Designing a minibinder for a Pontibacter DUF4625 protein

The surface this binder covers, on a DUF4625 domain-containing protein from Pontibacter, is a patch of strands flanked by loops, where nonpolar side chains lie among charged ones. The binder is a helical protein of 87 residues. Every structure and outcome here is computed rather than measured, so any of them may be mistaken.

Target sequence: MKFTKLLASAVMVVSLTACEDVFEDGSLQPDGSKPALTIRNPTNNQKLSKSSGLRVKLTASDKDKVKELQVRVRAVGGDADHINFTTLPDKKILEFDTLLNASDLPQGDYTLWIQATDFRTNVSTGEVLFSVK

Starting binder: GELDRARRVFRLYVMLRERQPSLLREVIERAGGDPAFESAIATFELAYRVAKAGIRLSPRARRELRRYLKVAAKEFYKVYRAVKAAQ

Modelled complex:
């Protein structure tokens, strides 16, 4: 069994890097020191039912340990956080896999936003578009 | 805030442009040539081309584009929601 198909189908960590140049102020943070962050679920543009829930599966790692993982879900056109929590894993390798309740998410388009912060305050973010039918 | 919402709407626009162009065309047709919507699309296309080309904007140009993007996101999402509601 070739693992390359599984890895290709599970990897949607690519953000619109150039969007960061347009929307973010310049950063002086060292890029090579950031946590490695891979979001495996949801996949980009995945369609969920309210009853299936939102499975958030990711791996984060850093030589200076992952201090903090922030998870936020907002409607694409809204400002309210439908889901917003923070964990303090304090690990060099974090494997996070949690099923979140989606029953209160109205039908629509959402962004899952993930931020991993190490103990040297270096930050990695990932975003995934998904929808609730 | 508004800038973060604009980023999320712009990201939706990029996904539609690259992966679901028929749906984007439907959204554009639904607007019926409305000048505010046409301006929003022009703004999003500029931002898309800047992003794809890796062009770095001056701080002033970036502030101006962000101001237009906030307005564009509101106009685009309004029409997009109307299309989705009709499906």
């Amino acid at each position: 069994m070739k693992f390359t198909k599984l890895l290709a189908s599970a990897v949607m960590v690519v953000s619109l890097t150039a969007c960061e140049d347009v929307f973010e102020d310049g950063s002086l943070q060292p890029d090579g020191s950031k946590p490695a962050l891979t979001i495996r679920n949801p996949t980009n543009n995945q369609k969920l039912s309210k009853s299936s829930g939102l499975r958030v599966k990711l791996t984060a790692s850093d030589k200076d340990k992952v201090k903090e993982l922030q998870v936020r879900v907002r409607a694409v056109g809204g400002d309210a956080d439908h889901i917003n929590f923070t964990t303090l894993p304090d690990k060099k390798i974090l494997e996070f896999d949690t099923l979140l309740n989606a029953s209160d998410l109205p039908q629509g388009d959402y962004t899952l936003w993930i931020q991993a912060t190490d103990f040297r305050t270096n930050v990695s973010t990932g975003e995934v578009l998904f929808s609730v039918k | 805030g508004e800038l973060d919402r604009a980023r999320r709407v712009f990201r939706l626009y990029v996904m539609l442009r690259e992966r679901q162009p028929s749906l984007l065309r439907e959204v554009i047709e639904r607007a019926g040539g409305d000048p505010a919507f046409e301006s929003a699309i022009a703004t999003f296309e500029l931002a898309y081309r800047v992003a794809k080309a890796g062009i770095r904007l001056s701080p002033r140009a970036r502030r101006e584009l962000r101001r237009y993007l906030k307005v564009a996101a509101k106009e685009f999402y309004k029409v997009y929601r109307a299309v989705k509601a009709a499906q």

Each candidate makes substitutions in the current lead, the best binder so far, and is compared with it.

1. Up, down or flat: where does binding go after Ala6Arg and Leu69Val? Prediction: down. In the starting binder, Leu69 on helix 4 rests against the target's Phe23, which Ala6 on helix 1 just grazes. The candidate has no reliable bound structure, so we can only infer that a bulky charge or a shorter side chain suits that ring poorly.

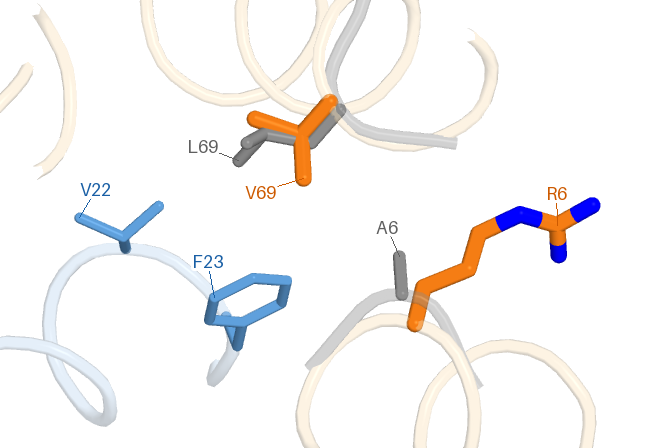
Leu69Val and Ala6Arg overlaid on the earlier pose, with old side chains gray, new ones orange, and target Val22 and Phe23 blue. Throughout, dashed lines are the polar contacts of just the one model drawn; some don't hold up in repeat predictions, and the text doesn't count them.

2. Can we order Arg66Tyr with Tyr77His without worrying about losing binding? Prediction: no, binding likely drops. On helix 4, Arg66 hydrogen-bonds to the target backbone from Val22 to Glu24 and pairs with Asp25, while the binder's Tyr77 covers target Val76 and Gly77. Tyrosine cannot keep that salt bridge and histidine offers less surface, but with the new pose uncertain, either could be responsible.

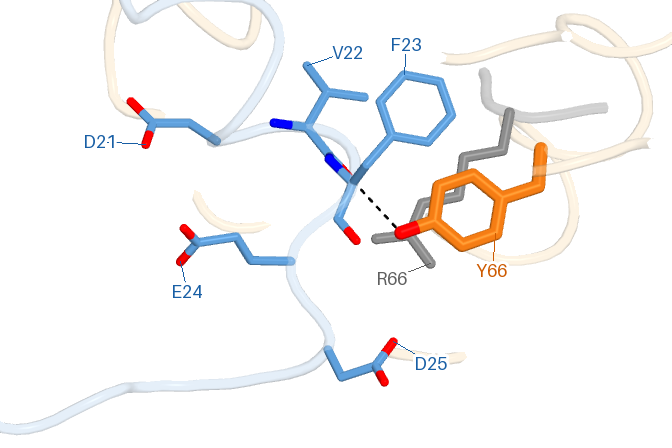
Arg66Tyr beside target residues Asp21 to Asp25.

3. Can you tell me how binding shifts, if at all, with Arg5Asp and Val14Ile? Prediction: it shifts downward. On helix 1, Arg5 forms a salt bridge with target Asp79, and Val14 only brushes target Leu16. No dependable pose emerges, though setting one acid beside another is a plausible cost.

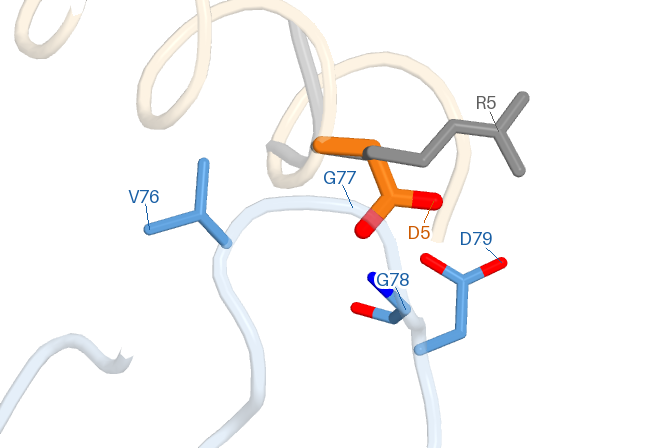
Arg5Asp overlaid on the earlier pose, with target Val76 to Asp79.

4. Is binding up, down or flat after Arg7Tyr and Leu12Ala? Prediction: down. Helix 1 uses Arg7 to reach target Phe23 and Glu127, and Leu12 to cover target Val76. The candidate cannot be placed with confidence; losing the salt bridge to Glu127, the leucine's packing, or both may explain the drop.

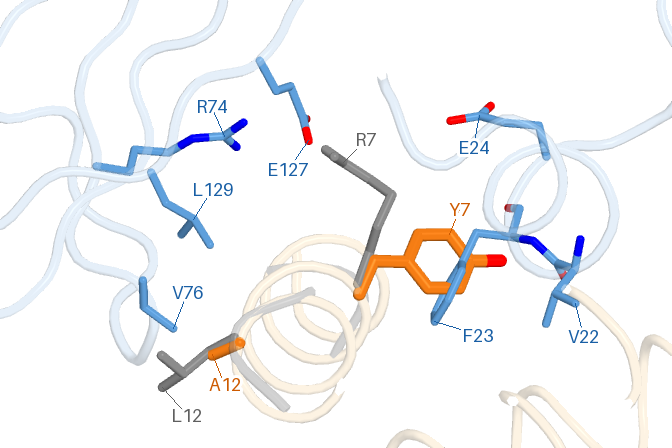
Arg7Tyr and Leu12Ala overlaid on the earlier pose, with target Phe23, Val76 and Glu127.

5. Is it safe to order Arg7Glu with Val9Leu? Prediction: no, binding likely weakens. The binder's Arg7 again gives up its pairing with target Glu127, this time for a charge that could repel it. Nearby, leucine may crowd the spot where Val9 meets target Val76. Without a trustworthy pose, both ideas remain guesses.

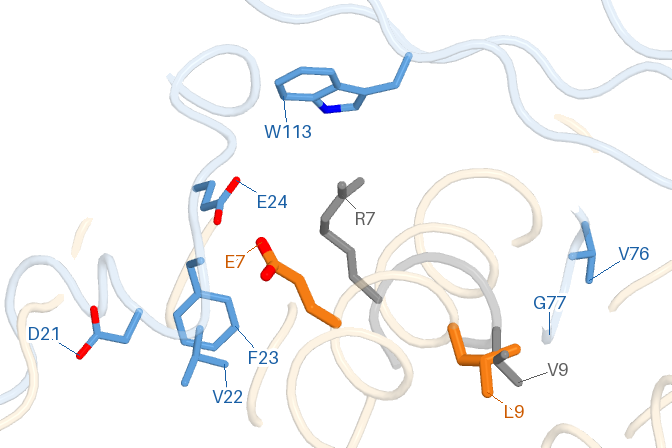
Arg7Glu and Val9Leu with target Phe23, Val76 and Trp113.

6. How does binding shift, if at all, with Arg8Ala and Arg62Gln? Prediction: downward. Arg8 on helix 1 hydrogen-bonds to the target backbone at Ala75, Val76 and Gly78 and pairs with Asp79. Alanine's side chain can do none of this. Still, Arg62 on helix 4 touches target Val22, and the new pose is unresolved, so we cannot apportion blame. The starting binder remains the current lead.

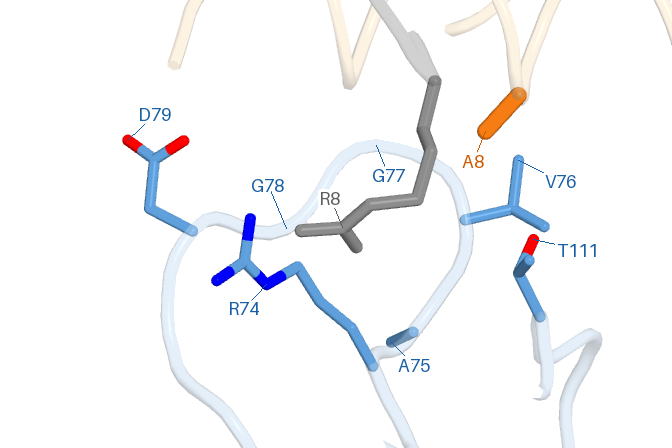
Arg8Ala with target Arg74 to Asp79 and Thr111.

7. Up, down or flat after Ser39Met and Ala51Gln? Prediction: up. Both lie on helix 3. Where Ala51 touches target Ala18, Gln51 lies against target Asp21 and Val22 and hydrogen-bonds to the latter's backbone. Met39 gains only a faint touch of target Met1. The longer, polar glutamine may secure the loop, although the whole pose also moves. Both substitutions enter the current lead.

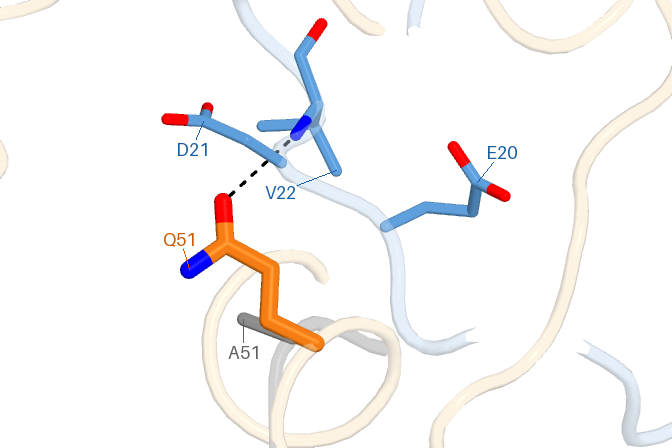
Ala51Gln with target Glu20, Asp21 and Val22, the old binder overlaid on the new pose.

8. Can we order Ala42Lys with Arg56Phe and expect to keep binding? Prediction: yes, it should hold about steady. Position 42 on helix 3 touches target Phe3 either way, while the binder's loop residue 56 trades target Glu20 for Val13. The exchange seems roughly even, and neither substitution is kept.

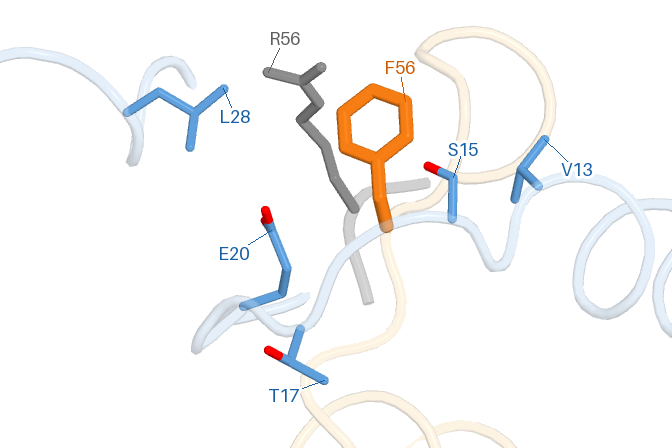
Arg56Phe with target Val13, Thr17 and Glu20.

9. Can you say how binding shifts with Leu3Ile, Arg11Met and Val79Tyr? Prediction: it shifts far upward. On helix 1, Arg11 forms a salt bridge with target Glu127, whereas Met11 spreads across the target's strand residues Thr111, Glu127, Val128 and Leu129. Ile3 keeps the contact with target Phe23, and position 79 on helix 4 has no lasting contact. A flexible nonpolar side chain fitting the strands is the likeliest reason, though it is not tested alone. All three are carried forward.

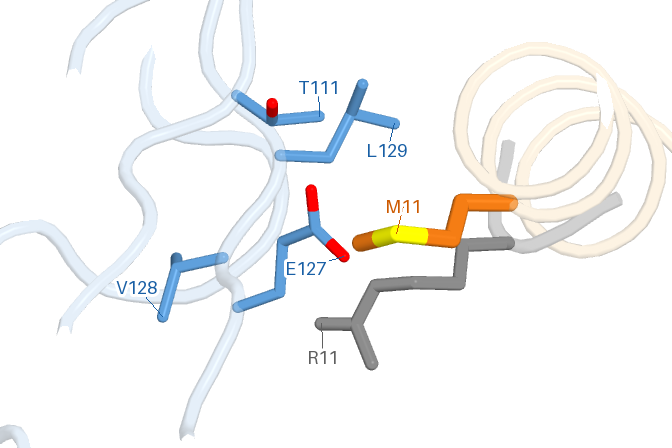
Arg11Met with target Thr111, Glu127, Val128 and Leu129.

10. Does binding go up, go down or stay flat with Phe44Met and Tyr68Leu? Prediction: up. These positions, on helices 3 and 4, make no steady target contact before or after. Elsewhere, the binder's Ala6 settles against target Phe23 and its Arg62 against target Val22, while some packing and backbone hydrogen bonds disappear. The contacts do not clearly explain the gain. Both substitutions join the current lead.

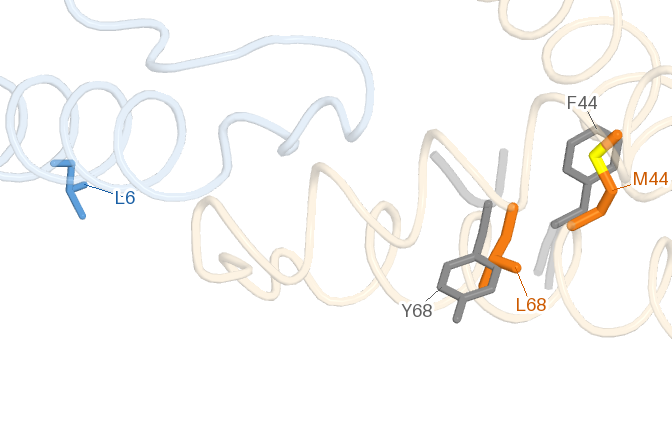
Tyr68Leu and Phe44Met with target Leu6.

11. Could we order Ser22Glu with Glu64Arg without sacrificing binding? Prediction: yes, it should stay about level. Binder positions 22 on helix 2 and 64 on helix 4 have no lasting hold on the target in either form. Met11 loses target Leu129 and Arg62 loses target Val22, apparently at little cost. The current lead stays.

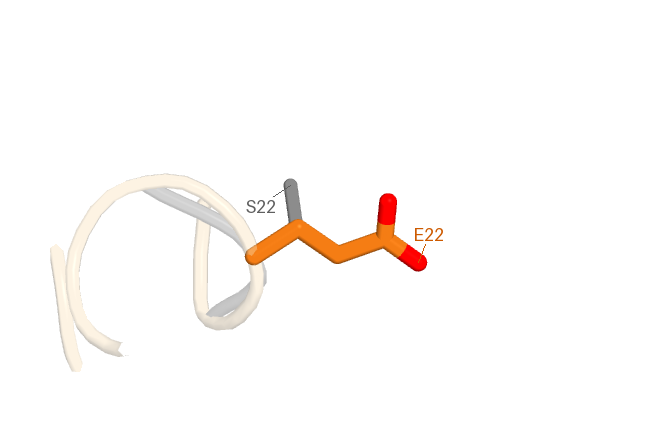
Ser22Glu, the old binder overlaid on the new pose, with no target residue near enough to draw.

12. Which way, if any, does binding shift with Arg5Val and Ala47Thr? Prediction: it hardly shifts. Val5 still touches target Gly77 but gives up the salt bridge to Asp79, which instead hydrogen-bonds to the backbone of the binder's Gly1. On helix 3, Thr47 meets target Val22 more fully than alanine does. The bridge seems dispensable, or else compensated. Neither substitution is kept.

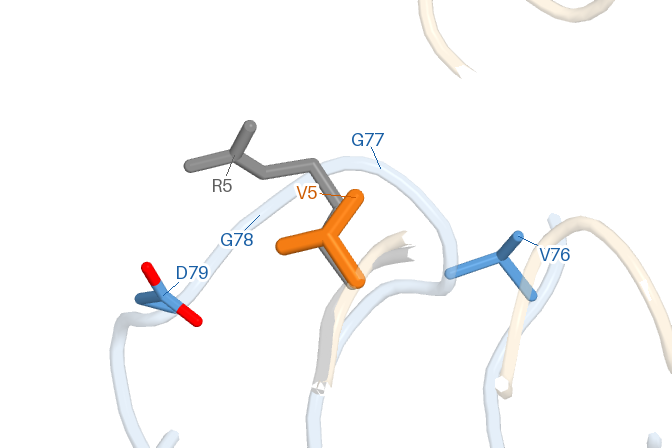
Arg5Val with target Val76 to Asp79, the old binder overlaid on the new pose.

13. Up, down or flat with Arg5Glu and Gln20Asn? Prediction: far down. Glu5 keeps touching target Gly77 but puts a negative charge near Asp79, and the binder's loop residue 20 loses a light touch on target Asn45 and Lys47. Repulsion would fit everything tried at position 5, since both acids accompany a drop and valine does not, though each comes with another substitution.

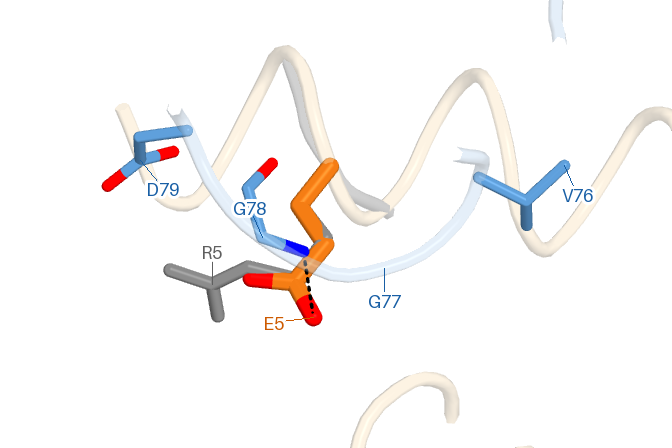
Arg5Glu with target Val76 to Asp79.

14. Can we safely order Ser22Glu, Arg49Leu and Glu64Arg together? Prediction: yes, binding should be much the same. This is candidate 11 plus a substitution on helix 3, where neither Arg49 nor Leu49 steadily engages the target. The pose moves and Met11 again loses target Leu129, yet these positions appear tolerant. The current lead is unchanged.

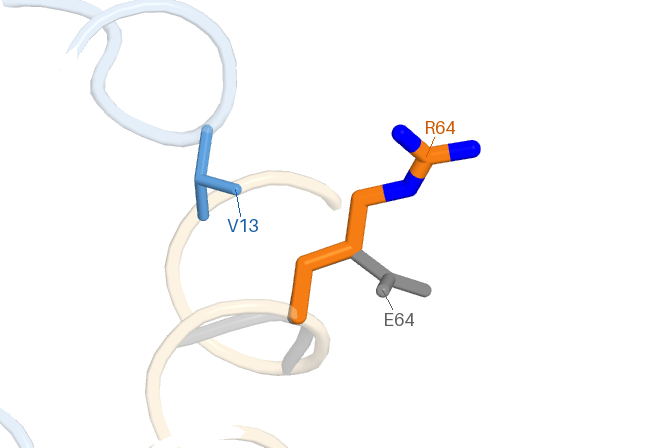
Glu64Arg with target Val13, the old binder overlaid on the new pose.

15. What shift in binding, if any, follows Ile3Asn, Tyr80Asn and Lys84Glu? Prediction: a large shift downward. In the current lead, Ile3 lies against target Phe23, Tyr80 on helix 4 both contacts and hydrogen-bonds to target Asp109, and Lys84 has no steady target partner. No convincing pose remains. Small, polar asparagines probably replace that packing poorly, although the charge reversal may contribute.

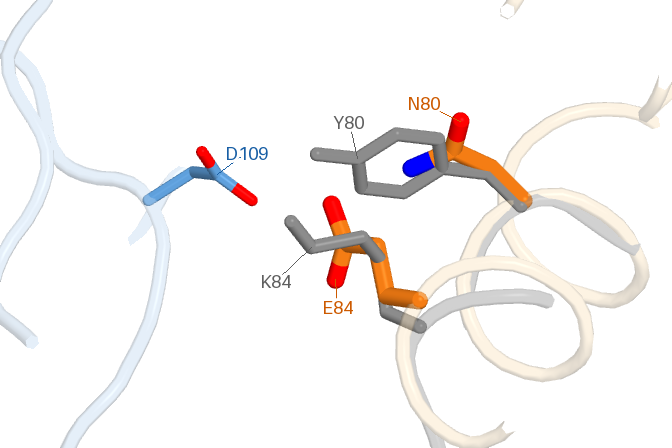
Lys84Glu and Tyr80Asn overlaid on the earlier pose, with target Asp109.

16. Can we order Phe10Trp with Tyr80Arg without fear of losing binding? Prediction: no, binding likely falls. On helix 1, Trp10 keeps phenylalanine's contact with target Phe23, while Arg80 replaces tyrosine's packing and hydrogen bond with a salt bridge to target Asp109. The binder's Leu12 leaves target Val76 for Asp109, and its Gln51 stops packing against target Val22. Lost packing may outweigh the new charge pair.

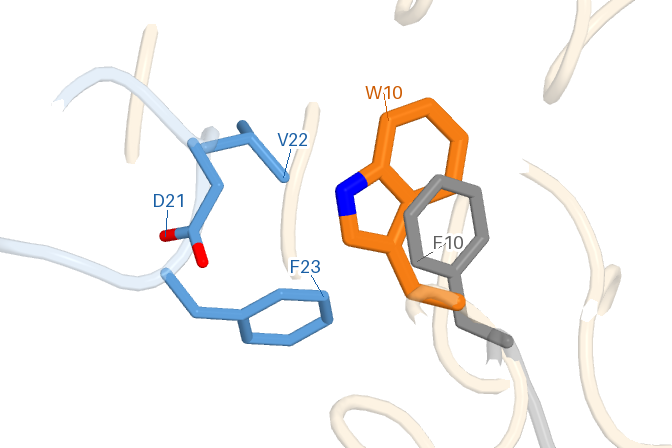
Phe10Trp with target Asp21, Val22 and Phe23.

The best design overall is candidate 10, predicted to bind far better than the start. It carries Leu3Ile, Arg11Met, Ser39Met, Phe44Met, Ala51Gln, Tyr68Leu and Val79Tyr.

Final binder: GEIDRARRVFMLYVMLRERQPSLLREVIERAGGDPAFEMAIATMELAYRVQKAGIRLSPRARRELRRLLKVAAKEFYKYYRAVKAAQ

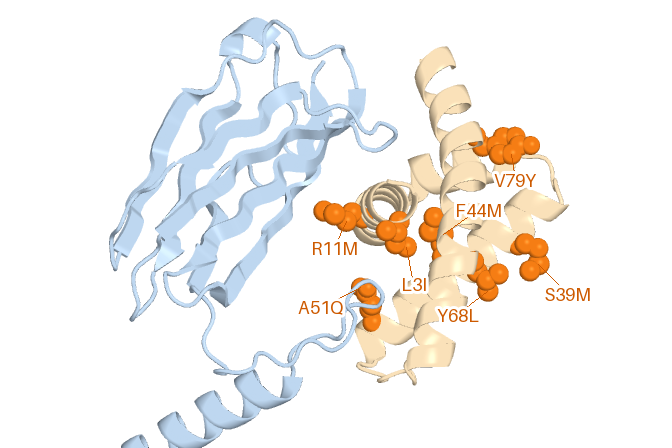
The whole final complex, with the target pale blue, the binder pale orange and side chains that differ from the start as orange spheres.

So what does this target want? The substitutions come in groups, so lessons about single positions are inferences. The predictions favor nonpolar side chains around target Phe23, supplied by binder Ile3, Ala6, Phe10 and Leu69. Along that same loop they favor polar partners, with Gln51 reaching the target backbone and Arg66 pairing with target Asp25. Over the strands they favor methionine at binder position 11, with Arg7 paired to target Glu127 and Asp4 to target Arg72 and Arg74. Around target Val76, they favor keeping the binder's Arg8 for its backbone hydrogen bonds and Val9, Leu12 and Tyr77 for packing, with Tyr80 against target Asp109.

The predictions disfavor acids at binder positions 5 and 7, which face acidic target residues, and smaller side chains where the binder already packs. They also suggest caution about trading good packing for a salt bridge.